# Substitutions in a minibinder against a regulator of ribonuclease activity B domain

The target was a regulator of ribonuclease activity B domain-containing protein from Pseudomonadota. Its binding site comprised an exposed strand, an adjacent helix and the surrounding loops, against which a 94-residue minibinder was modelled.

Target sequence: MITKEQLVDMFAQIRDNTDWDLDGPMVWGYFFTDVSPEKLRETAPLLEAKGYRVIDVFLADKEEVGDPDLWWLHVEKEEVHTPDSLDARNSELYAFAQERQLGAYDGMDVGPLVE

Starting binder sequence: SEKVPYEFYRIRREELPGKGGLPPVTVTEMVIQGLDEERAIITVTITYTAVQGGELLASAVVILVFPADASEEEIEAAIREARKEFKELVRALQ

Predicted complex (target, then binder):
């Protein structure tokens, strides 16, 4: 799991390196992985029911020839986070991935809202 | 305002198996990608950390610079190569 200390550092780095309104609504992306794209596609509506927008299910780029296929599910939500609330969100999504028996909850991203 | 395609901050986590009964290593990749329109470049700053058994095993900062018209595929390939090199370092340090 991504630690709260890593989230605090993430917020500090964003403040130091961008002019984003990080304390306001942002576009937060969340990423799950599994070997089965069908399992991810079956999971996507469950996340939509929780208010996430499904962006894509896609095959991960391989780092080495012969690496096994790994698929990603990318969802987004426009919301406000602090390190504390994002830590709670990460715990929630990690638990969701375990309950659905997904390969992993593997990361997140953030970007500014589109006007 | 409009979302710029090359501006984002991303965290990715990956767990590597531990050698010889050691705990797994958690690798975190933190990416800040930004467009500098005045200089016509894309700057990618990547911070890696590797934690094993609650202890910091390794860390690195990688800075990549591309022309502003670099493709997403080109940038992601360079990030993937940096990730591979850091993971190789992590394996060697165990």
């Amino acid at each position: 799991m991504i630690t709260k200390e890593q989230l605090v550092d993430m917020f500090a780095q964003i403040r130091d390196n961008t002019d984003w309104d990080l304390d306001g609504p942002m576009v937060w992306g969340y990423f799950f992985t599994d070997v089965s794209p069908e399992k991810l596609r079956e999971t996507a509506p469950l996340l939509e029911a929780k208010g996430y927008r499904v962006i894509d299910v896609f095959l991960a780029d391989k780092e080495e020839v012969g690496d096994p296929d790994l698929w990603w599910l990318h969802v987004e939500k426009e919301e406000v986070h602090t390190p504390d609330s994002l830590d709670a969100r990460n715990s929630e999504l990690y638990a969701f991935a375990q309950e659905r028996q997904l390969g992993a909850y593997d990361g997140m991203d953030v970007g500014p809202l589109v006007e | 305002s409009e979302k710029v395609p090359y501006e984002f901050y991303r965290i990715r986590r990956e767990e590597l198996p531990g050698k010889g009964g050691l705990p797994p290593v958690t690798v975190t990749e933190m990416v800040i990608q930004g467009l500098d329109e005045e200089r016509a470049i894309i700057t990618v700053t990547i911070t890696y950390t590797a934690v094993q058994g609650g202890e910091l095993l390794a860390s690195a900062v990688v800075i990549l610079v591309f022309p502003a018209d670099a493709s997403e595929e080109e940038i992601e390939a360079a990030i993937r190569e940096a990730r591979k090199e850091f993971k190789e370092l992590v394996r060697a340090l165990q």

All structures and outcomes reported here were computed, and none was verified by experiment. Each design carried one substitution and was compared with the baseline, the best binder up to that point. A substitution was carried forward only where stated.

## The strands and loop facing the target helix

The first design, I32F, altered the binder's second strand, where Ile32 rested against Gln13 and Asn17 of the target helix. Relative to the starting binder, predicted binding was far better. Phe32 contacted target Asn17 and Thr18, suggesting that the larger, flat ring covered the end of the helix more effectively. I32F was carried forward.

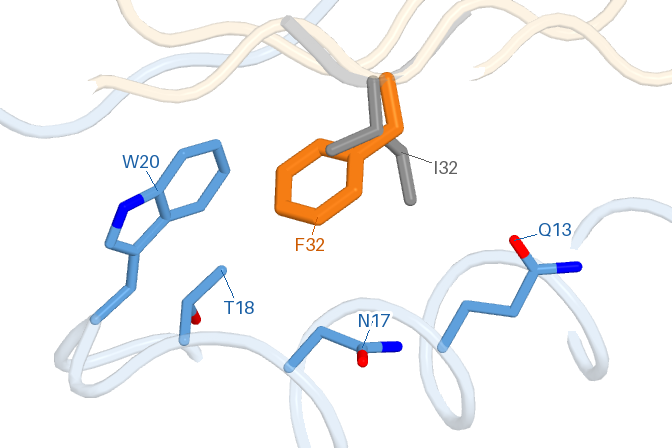
I32F is shown with the old side chain in gray, the new one in orange, and target Gln13, Asn17, Thr18 and Trp20 in blue. The close-ups each come from a single predicted structure, whose polar contacts are dashed; the text follows the consensus of the predictions, so the two can differ.

E7W replaced a binder loop glutamate that lay against target Trp20. Carrying it, the binder was predicted to be much weaker than the baseline. Trp7 reached target Asn17, Thr18 and Trp20, but binder Phe32 lost its contact with target Thr18, and binder Thr28 its hydrogen bond to target Gln6. The indole may have competed with Phe32 for the same surface.

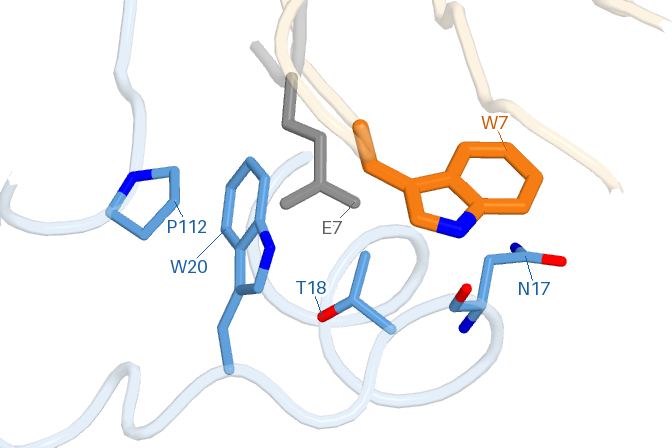
E7W is shown with target Asn17, Thr18, Trp20 and Pro112.

## The amino-terminal loop and the paired strand

K3Q removed the charge of binder Lys3, which lay across target Val27 and Gly111 and formed a salt bridge with target Asp109. Modelled binding dropped below the baseline. Gln3 made no lasting contact with the target, and the hydrogen bond from binder Thr28 to target Gln6 was lost. A neutral amide probably could not replace the attraction to the aspartate.

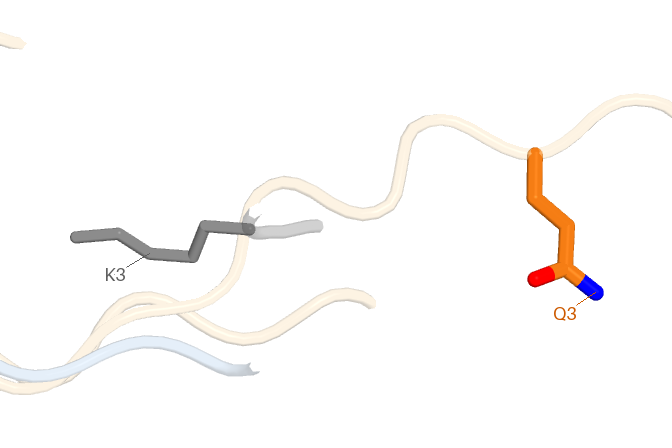
K3Q is shown with the old binder superimposed on the new pose and no target residue near enough to draw.

R10M changed the binder's first strand, which paired with the exposed target strand and placed Arg10 against target Asp109. Its computed effect was to reduce binding. Met10 still touched Asp109, but binder Arg80 lost contact with target Glu63, and binder Glu76 came near the similarly charged target Asp61. Losing a positive charge beside an acidic surface was a plausible cause.

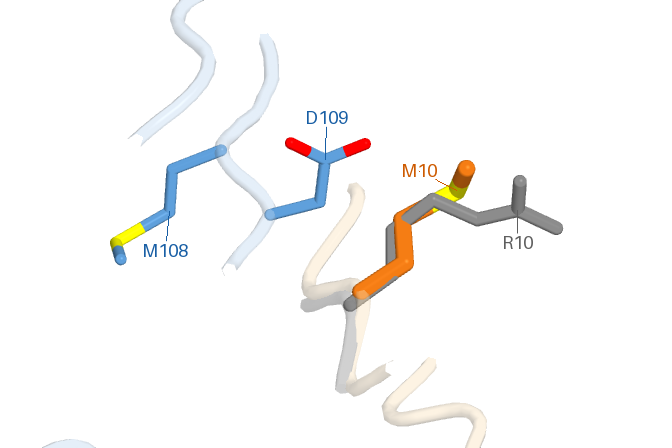
R10M is shown with target Met108 and Asp109.

R10I exchanged the same arginine beside target Asp109 for a branched residue common in strands. When it was applied, predicted binding went down. Ile10 kept the Asp109 contact, and the same changes appeared at binder Glu76 and Arg80. The agreement between two differently shaped hydrophobic residues suggested that charge mattered more than shape here.

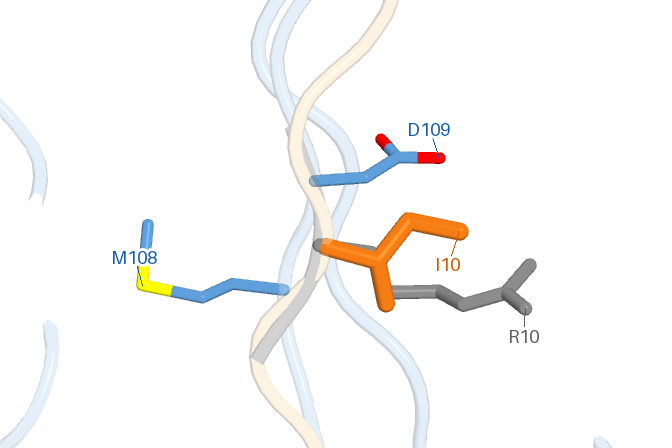
R10I is shown with target Met108 and Asp109.

V4W enlarged binder Val4, a loop residue that touched target Pro112 and Val114 and shared a backbone hydrogen bond with Pro112. The complex was expected to form less readily than with the baseline. Trp4 held no stable contact with the target, possibly because the indole was too bulky to settle against this loop.

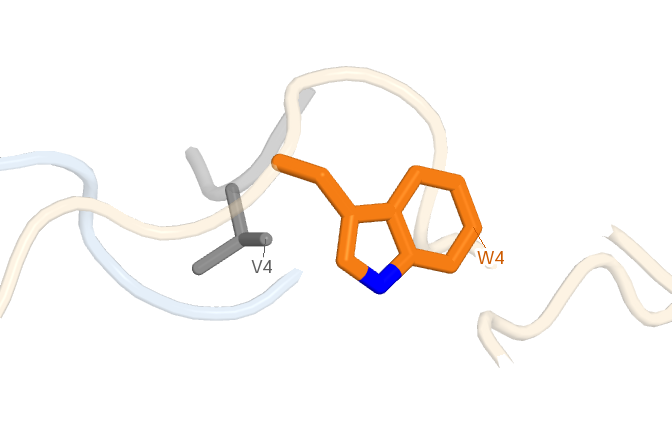
V4W is shown with the old binder overlaid on the new pose and no target residue within drawing range.

R13F placed an aromatic ring in the binder's first strand, where Arg13 had leaned on target Met1. Against the baseline, the predicted result was worse. Phe13 contacted target Ile2, Tyr94, Tyr105, Asp106 and Gly107, with a backbone hydrogen bond to Asp106. These broader contacts did not explain the outcome.

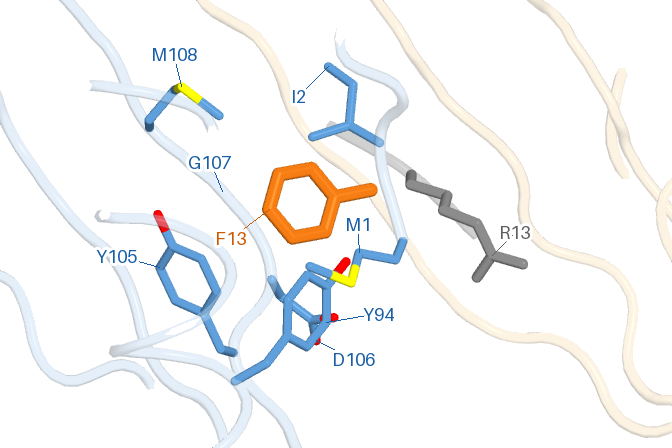
R13F is shown with target Met1, Ile2, Tyr94, Tyr105, Asp106, Gly107 and Met108.

V4N put a small polar residue in place of the binder valine that met target Pro112 and Val114. With it, the binder was predicted to be stronger than the baseline. Asn4 only grazed Val114, but binder Ser1 gained a hydrogen bond to target Glu78, and binder Lys3 settled against target Asp109 and Val110. Asparagine tolerates backbone conformations that valine disfavors, which may have let the preceding residues fit more closely. V4N joined I32F in the baseline.

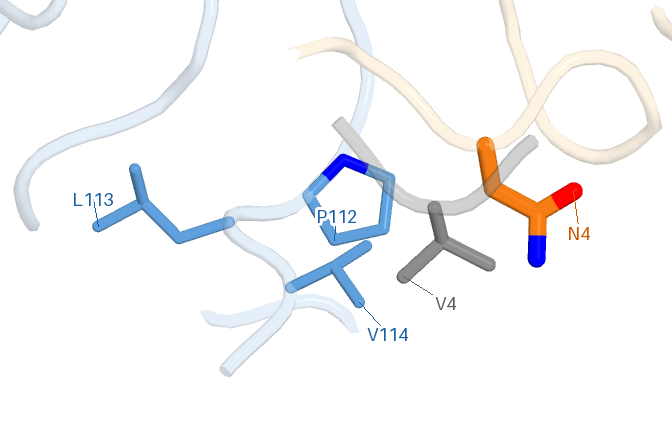
V4N is shown with target Pro112, Leu113 and Val114.

## The acidic target loop

K87L altered the binder helix, where Lys87 formed a salt bridge with target Glu63. Computed binding fell sharply. Leu87 scarcely reached Glu63, and binder Phe32 lost a contact with target Gln13. Binder Glu14 no longer sat near the like charge of Glu63, but any relief was evidently insufficient. The salt bridge probably helped secure the helix to this acidic loop.

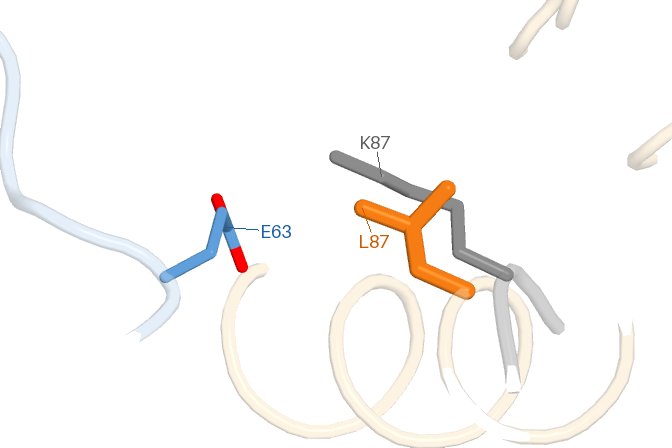
K87L is shown with target Glu63.

## The first strand and the loop preceding it

R13G removed the side chain of binder Arg13, a residue that touched target Met1 and bonded through its backbone to target Asp106. The substitution weakened predicted binding. Gly13 kept the backbone bond but not the Met1 contact, and binder Phe32 parted from target Gln13. Glycine's flexibility may have made the strand less stable.

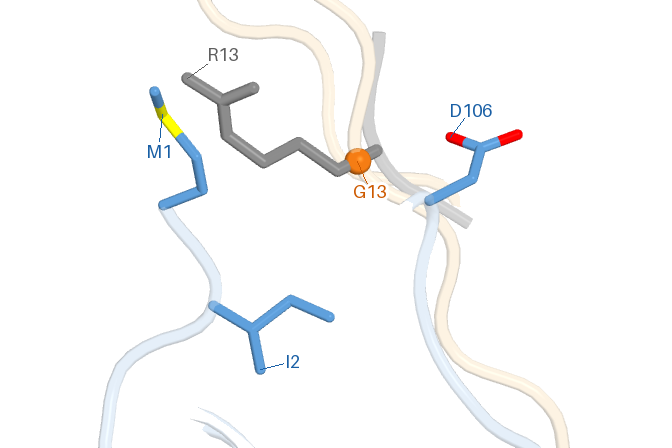
R13G is shown with target Met1, Ile2 and Asp106.

Y9N shortened binder Tyr9, which lay against target Met10, Gln13 and Ile14 while its backbone paired with target Val110. Once it was introduced, modelled binding declined. Asn9 retained the backbone pairing and the Met10 and Ile14 contacts, and it hydrogen-bonded to Gln13. Among several shifts elsewhere, binder Ser1 lost its bond to target Glu78. A small amide probably covered the hydrophobic helix surface less well than the ring.

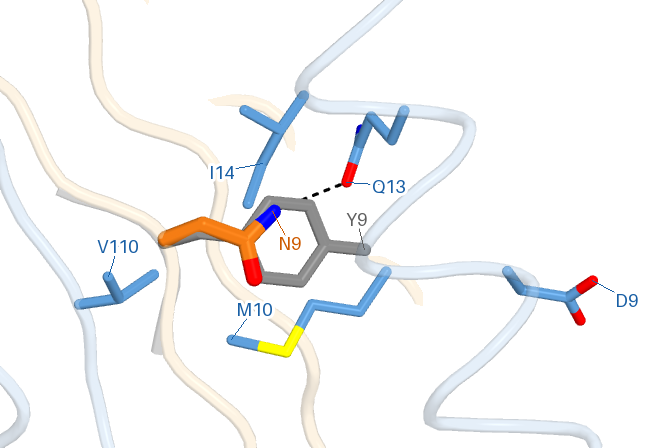
Y9N is shown with target Asp9, Met10, Gln13, Ile14 and Val110.

Y9Q substituted a longer amide for the same tyrosine beside target Met10, Gln13 and Ile14. This complex was predicted to assemble less readily than the baseline complex. Gln9 made the same contacts as Asn9, while binder Ser1 and Lys3 lost contacts and binder Thr28 and Met30 gained others. Neither extra length nor a hydrogen bond to Gln13 appeared to compensate for the aromatic surface.

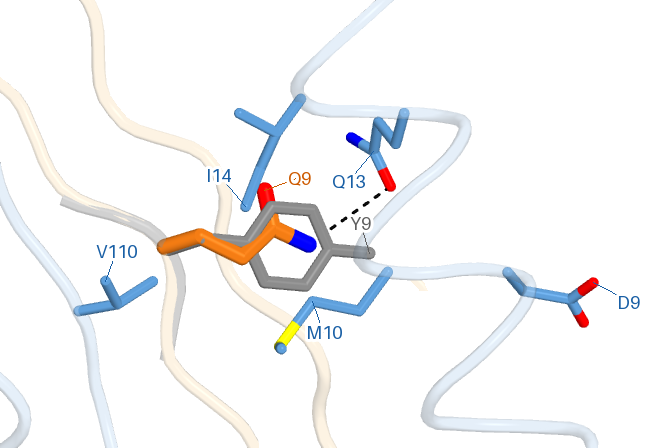
Y9Q is shown with target Asp9, Met10, Gln13, Ile14 and Val110.

K3R exchanged one basic residue for another at binder Lys3, which now bridged target Glu76 and Asp109 and lay along target Val27, Val110 and Gly111. Design and baseline were computed to be roughly equivalent. Arg3 kept the Asp109 salt bridge and the Val27 and Gly111 contacts, though not the Glu76 bridge. Taken with K3Q, this suggested that a positive charge near Asp109 was the main requirement. Lys3 was retained.

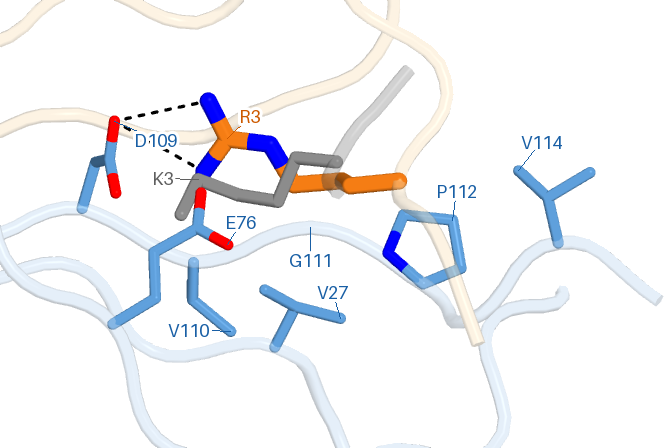
K3R is shown with target Val27, Glu76, Asp109, Val110 and Gly111.

I11T introduced a hydroxyl at binder Ile11, which nestled among target Ile2, Met10 and Met108. The resulting binder was expected to be far weaker than the baseline. Thr11 still touched Ile2 and Met108 and kept the backbone hydrogen bond to Met108, but it no longer reached Met10. A smaller, polar side chain probably suited this hydrophobic patch poorly, and a new salt bridge from binder Arg13 to target Asp106 did not make up the difference.

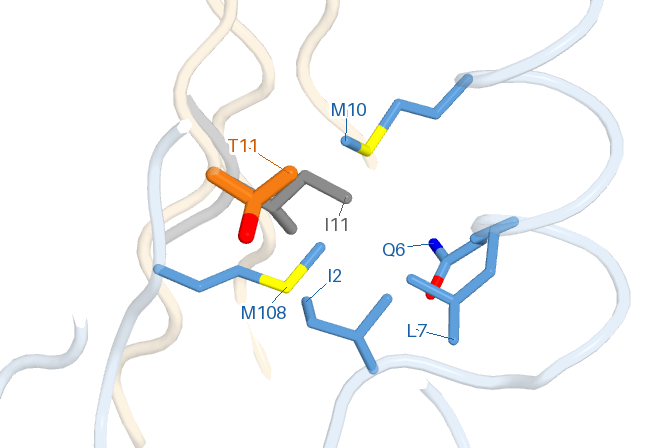
I11T is shown with target Ile2, Gln6, Leu7, Met10 and Met108.

E7K reversed the charge of binder Glu7, which in this baseline only brushed target Trp20, Val110, Gly111 and Pro112. Predicted binding decreased. Lys7 rested on Trp20 and Pro112, and although some contacts formed elsewhere, binder Ile11, Phe32 and Lys84 lost packing against target Met108, Gln13 and Glu64, respectively. As with E7W, a longer, non-acidic residue here may have disturbed the fit elsewhere.

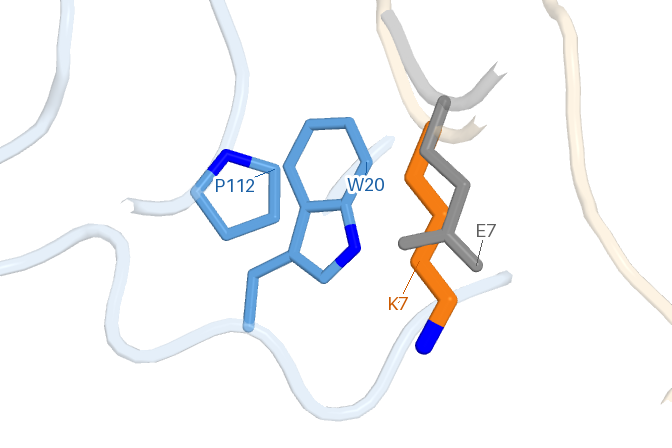
E7K is shown with target Trp20 and Pro112.

E2K reversed the charge of binder Glu2, which made only glancing contact with target Arg53, Glu76 and Val114. Its modelled effect was to boost binding. Lys2 lay against Arg53, and its backbone hydrogen-bonded to Glu76 and Val114. Binder Ser1 met target Ile55 and switched its hydrogen bond from target Glu78 to Glu76. Removing a negative charge near these glutamates probably let the terminus lie closer. E2K was carried forward.

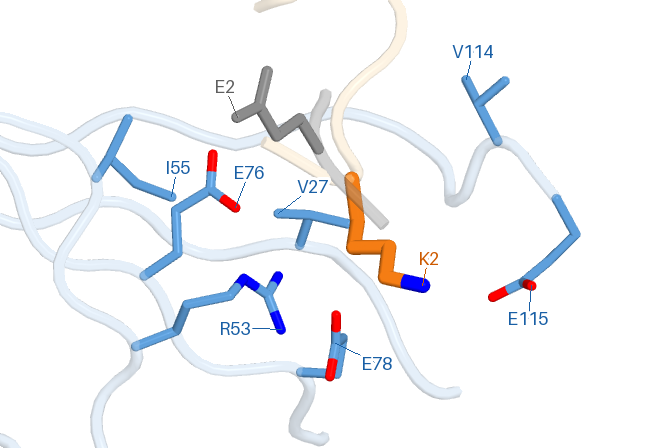
E2K is shown with target Arg53, Ile55, Glu76, Glu78 and Val114.

## The binder arginines flanking the paired strands

R83M replaced Arg83 of the binder helix, which lay against target Glu63 and formed a salt bridge with it. With the substitution in place, computed binding went down. Met83 made only marginal contact with Glu63, and binder Ser1 left target Ile55. As with K87L, a neutral side chain seemed a poor partner for the acidic loop.

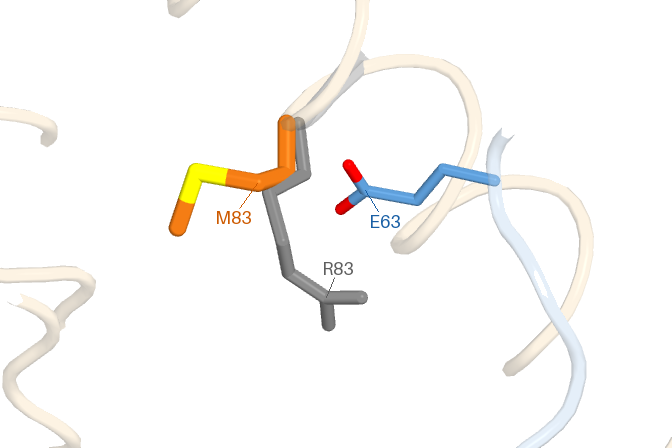
R83M is shown with target Glu63.

R13S put a small polar residue at binder Arg13, which contacted target Met1 and paired through its backbone with target Asp106. The complex was predicted to form about as readily as before. Ser13 kept the backbone bond and touched target Ile2, while binder Ile11 regained its packing against target Met108. The arginine therefore seemed dispensable, provided its replacement was neither as flexible as glycine nor a bulky ring. The baseline kept Arg13.

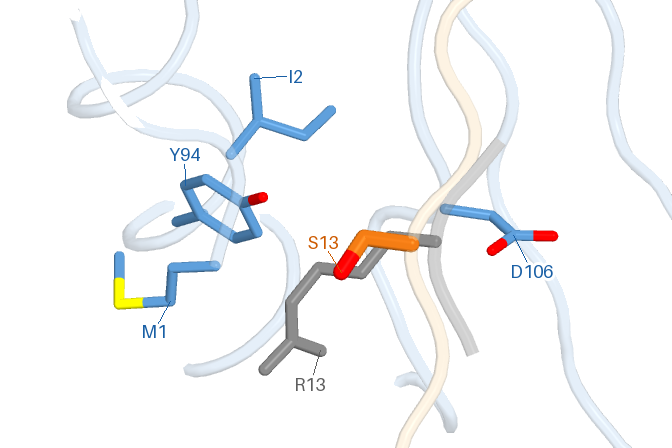
R13S is shown with target Met1, Ile2, Tyr94 and Asp106.

## The interface as a whole

The best design was E2K/V4N/I32F. It was predicted to bind far better than the starting binder, and its interface was modelled with confidence.

Final binder sequence: SKKNPYEFYRIRREELPGKGGLPPVTVTEMVFQGLDEERAIITVTITYTAVQGGELLASAVVILVFPADASEEEIEAAIREARKEFKELVRALQ

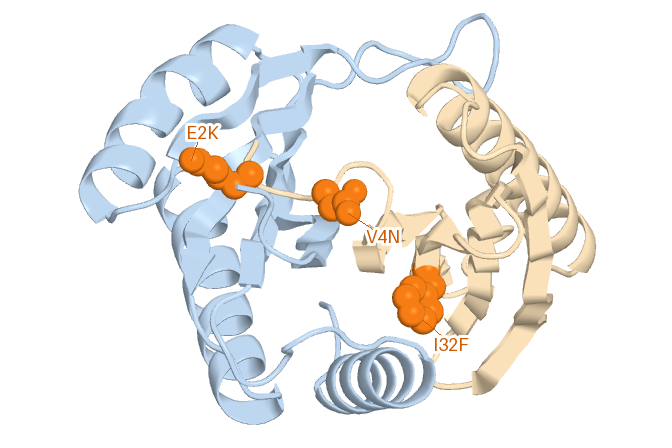
The final complex is shown with the target in pale blue, the binder in pale orange and the side chains that differ from the start as orange spheres.

The predictions favored a binder strand whose backbone paired with target Val110, Met108 and Asp106 through binder positions 9, 11 and 13. Along it, they preferred an aromatic residue at 9, a positive charge at 10 and, especially, a hydrophobic residue at 11. Position 13 accepted arginine or serine. On the second strand, phenylalanine at 32 suited the end of the target helix much better than isoleucine.

Around this core, the predictions favored positive charge facing the target's acidic residues: lysine at binder position 2, lysine or arginine at 3, and basic residues at 83 and 87 opposite target Glu63. Asparagine was preferred at binder position 4. They disfavored neutral replacements at 3, 10, 83 and 87, smaller polar residues at 9 and 11, glycine or phenylalanine at 13, tryptophan at 4, and tryptophan or lysine in place of binder Glu7.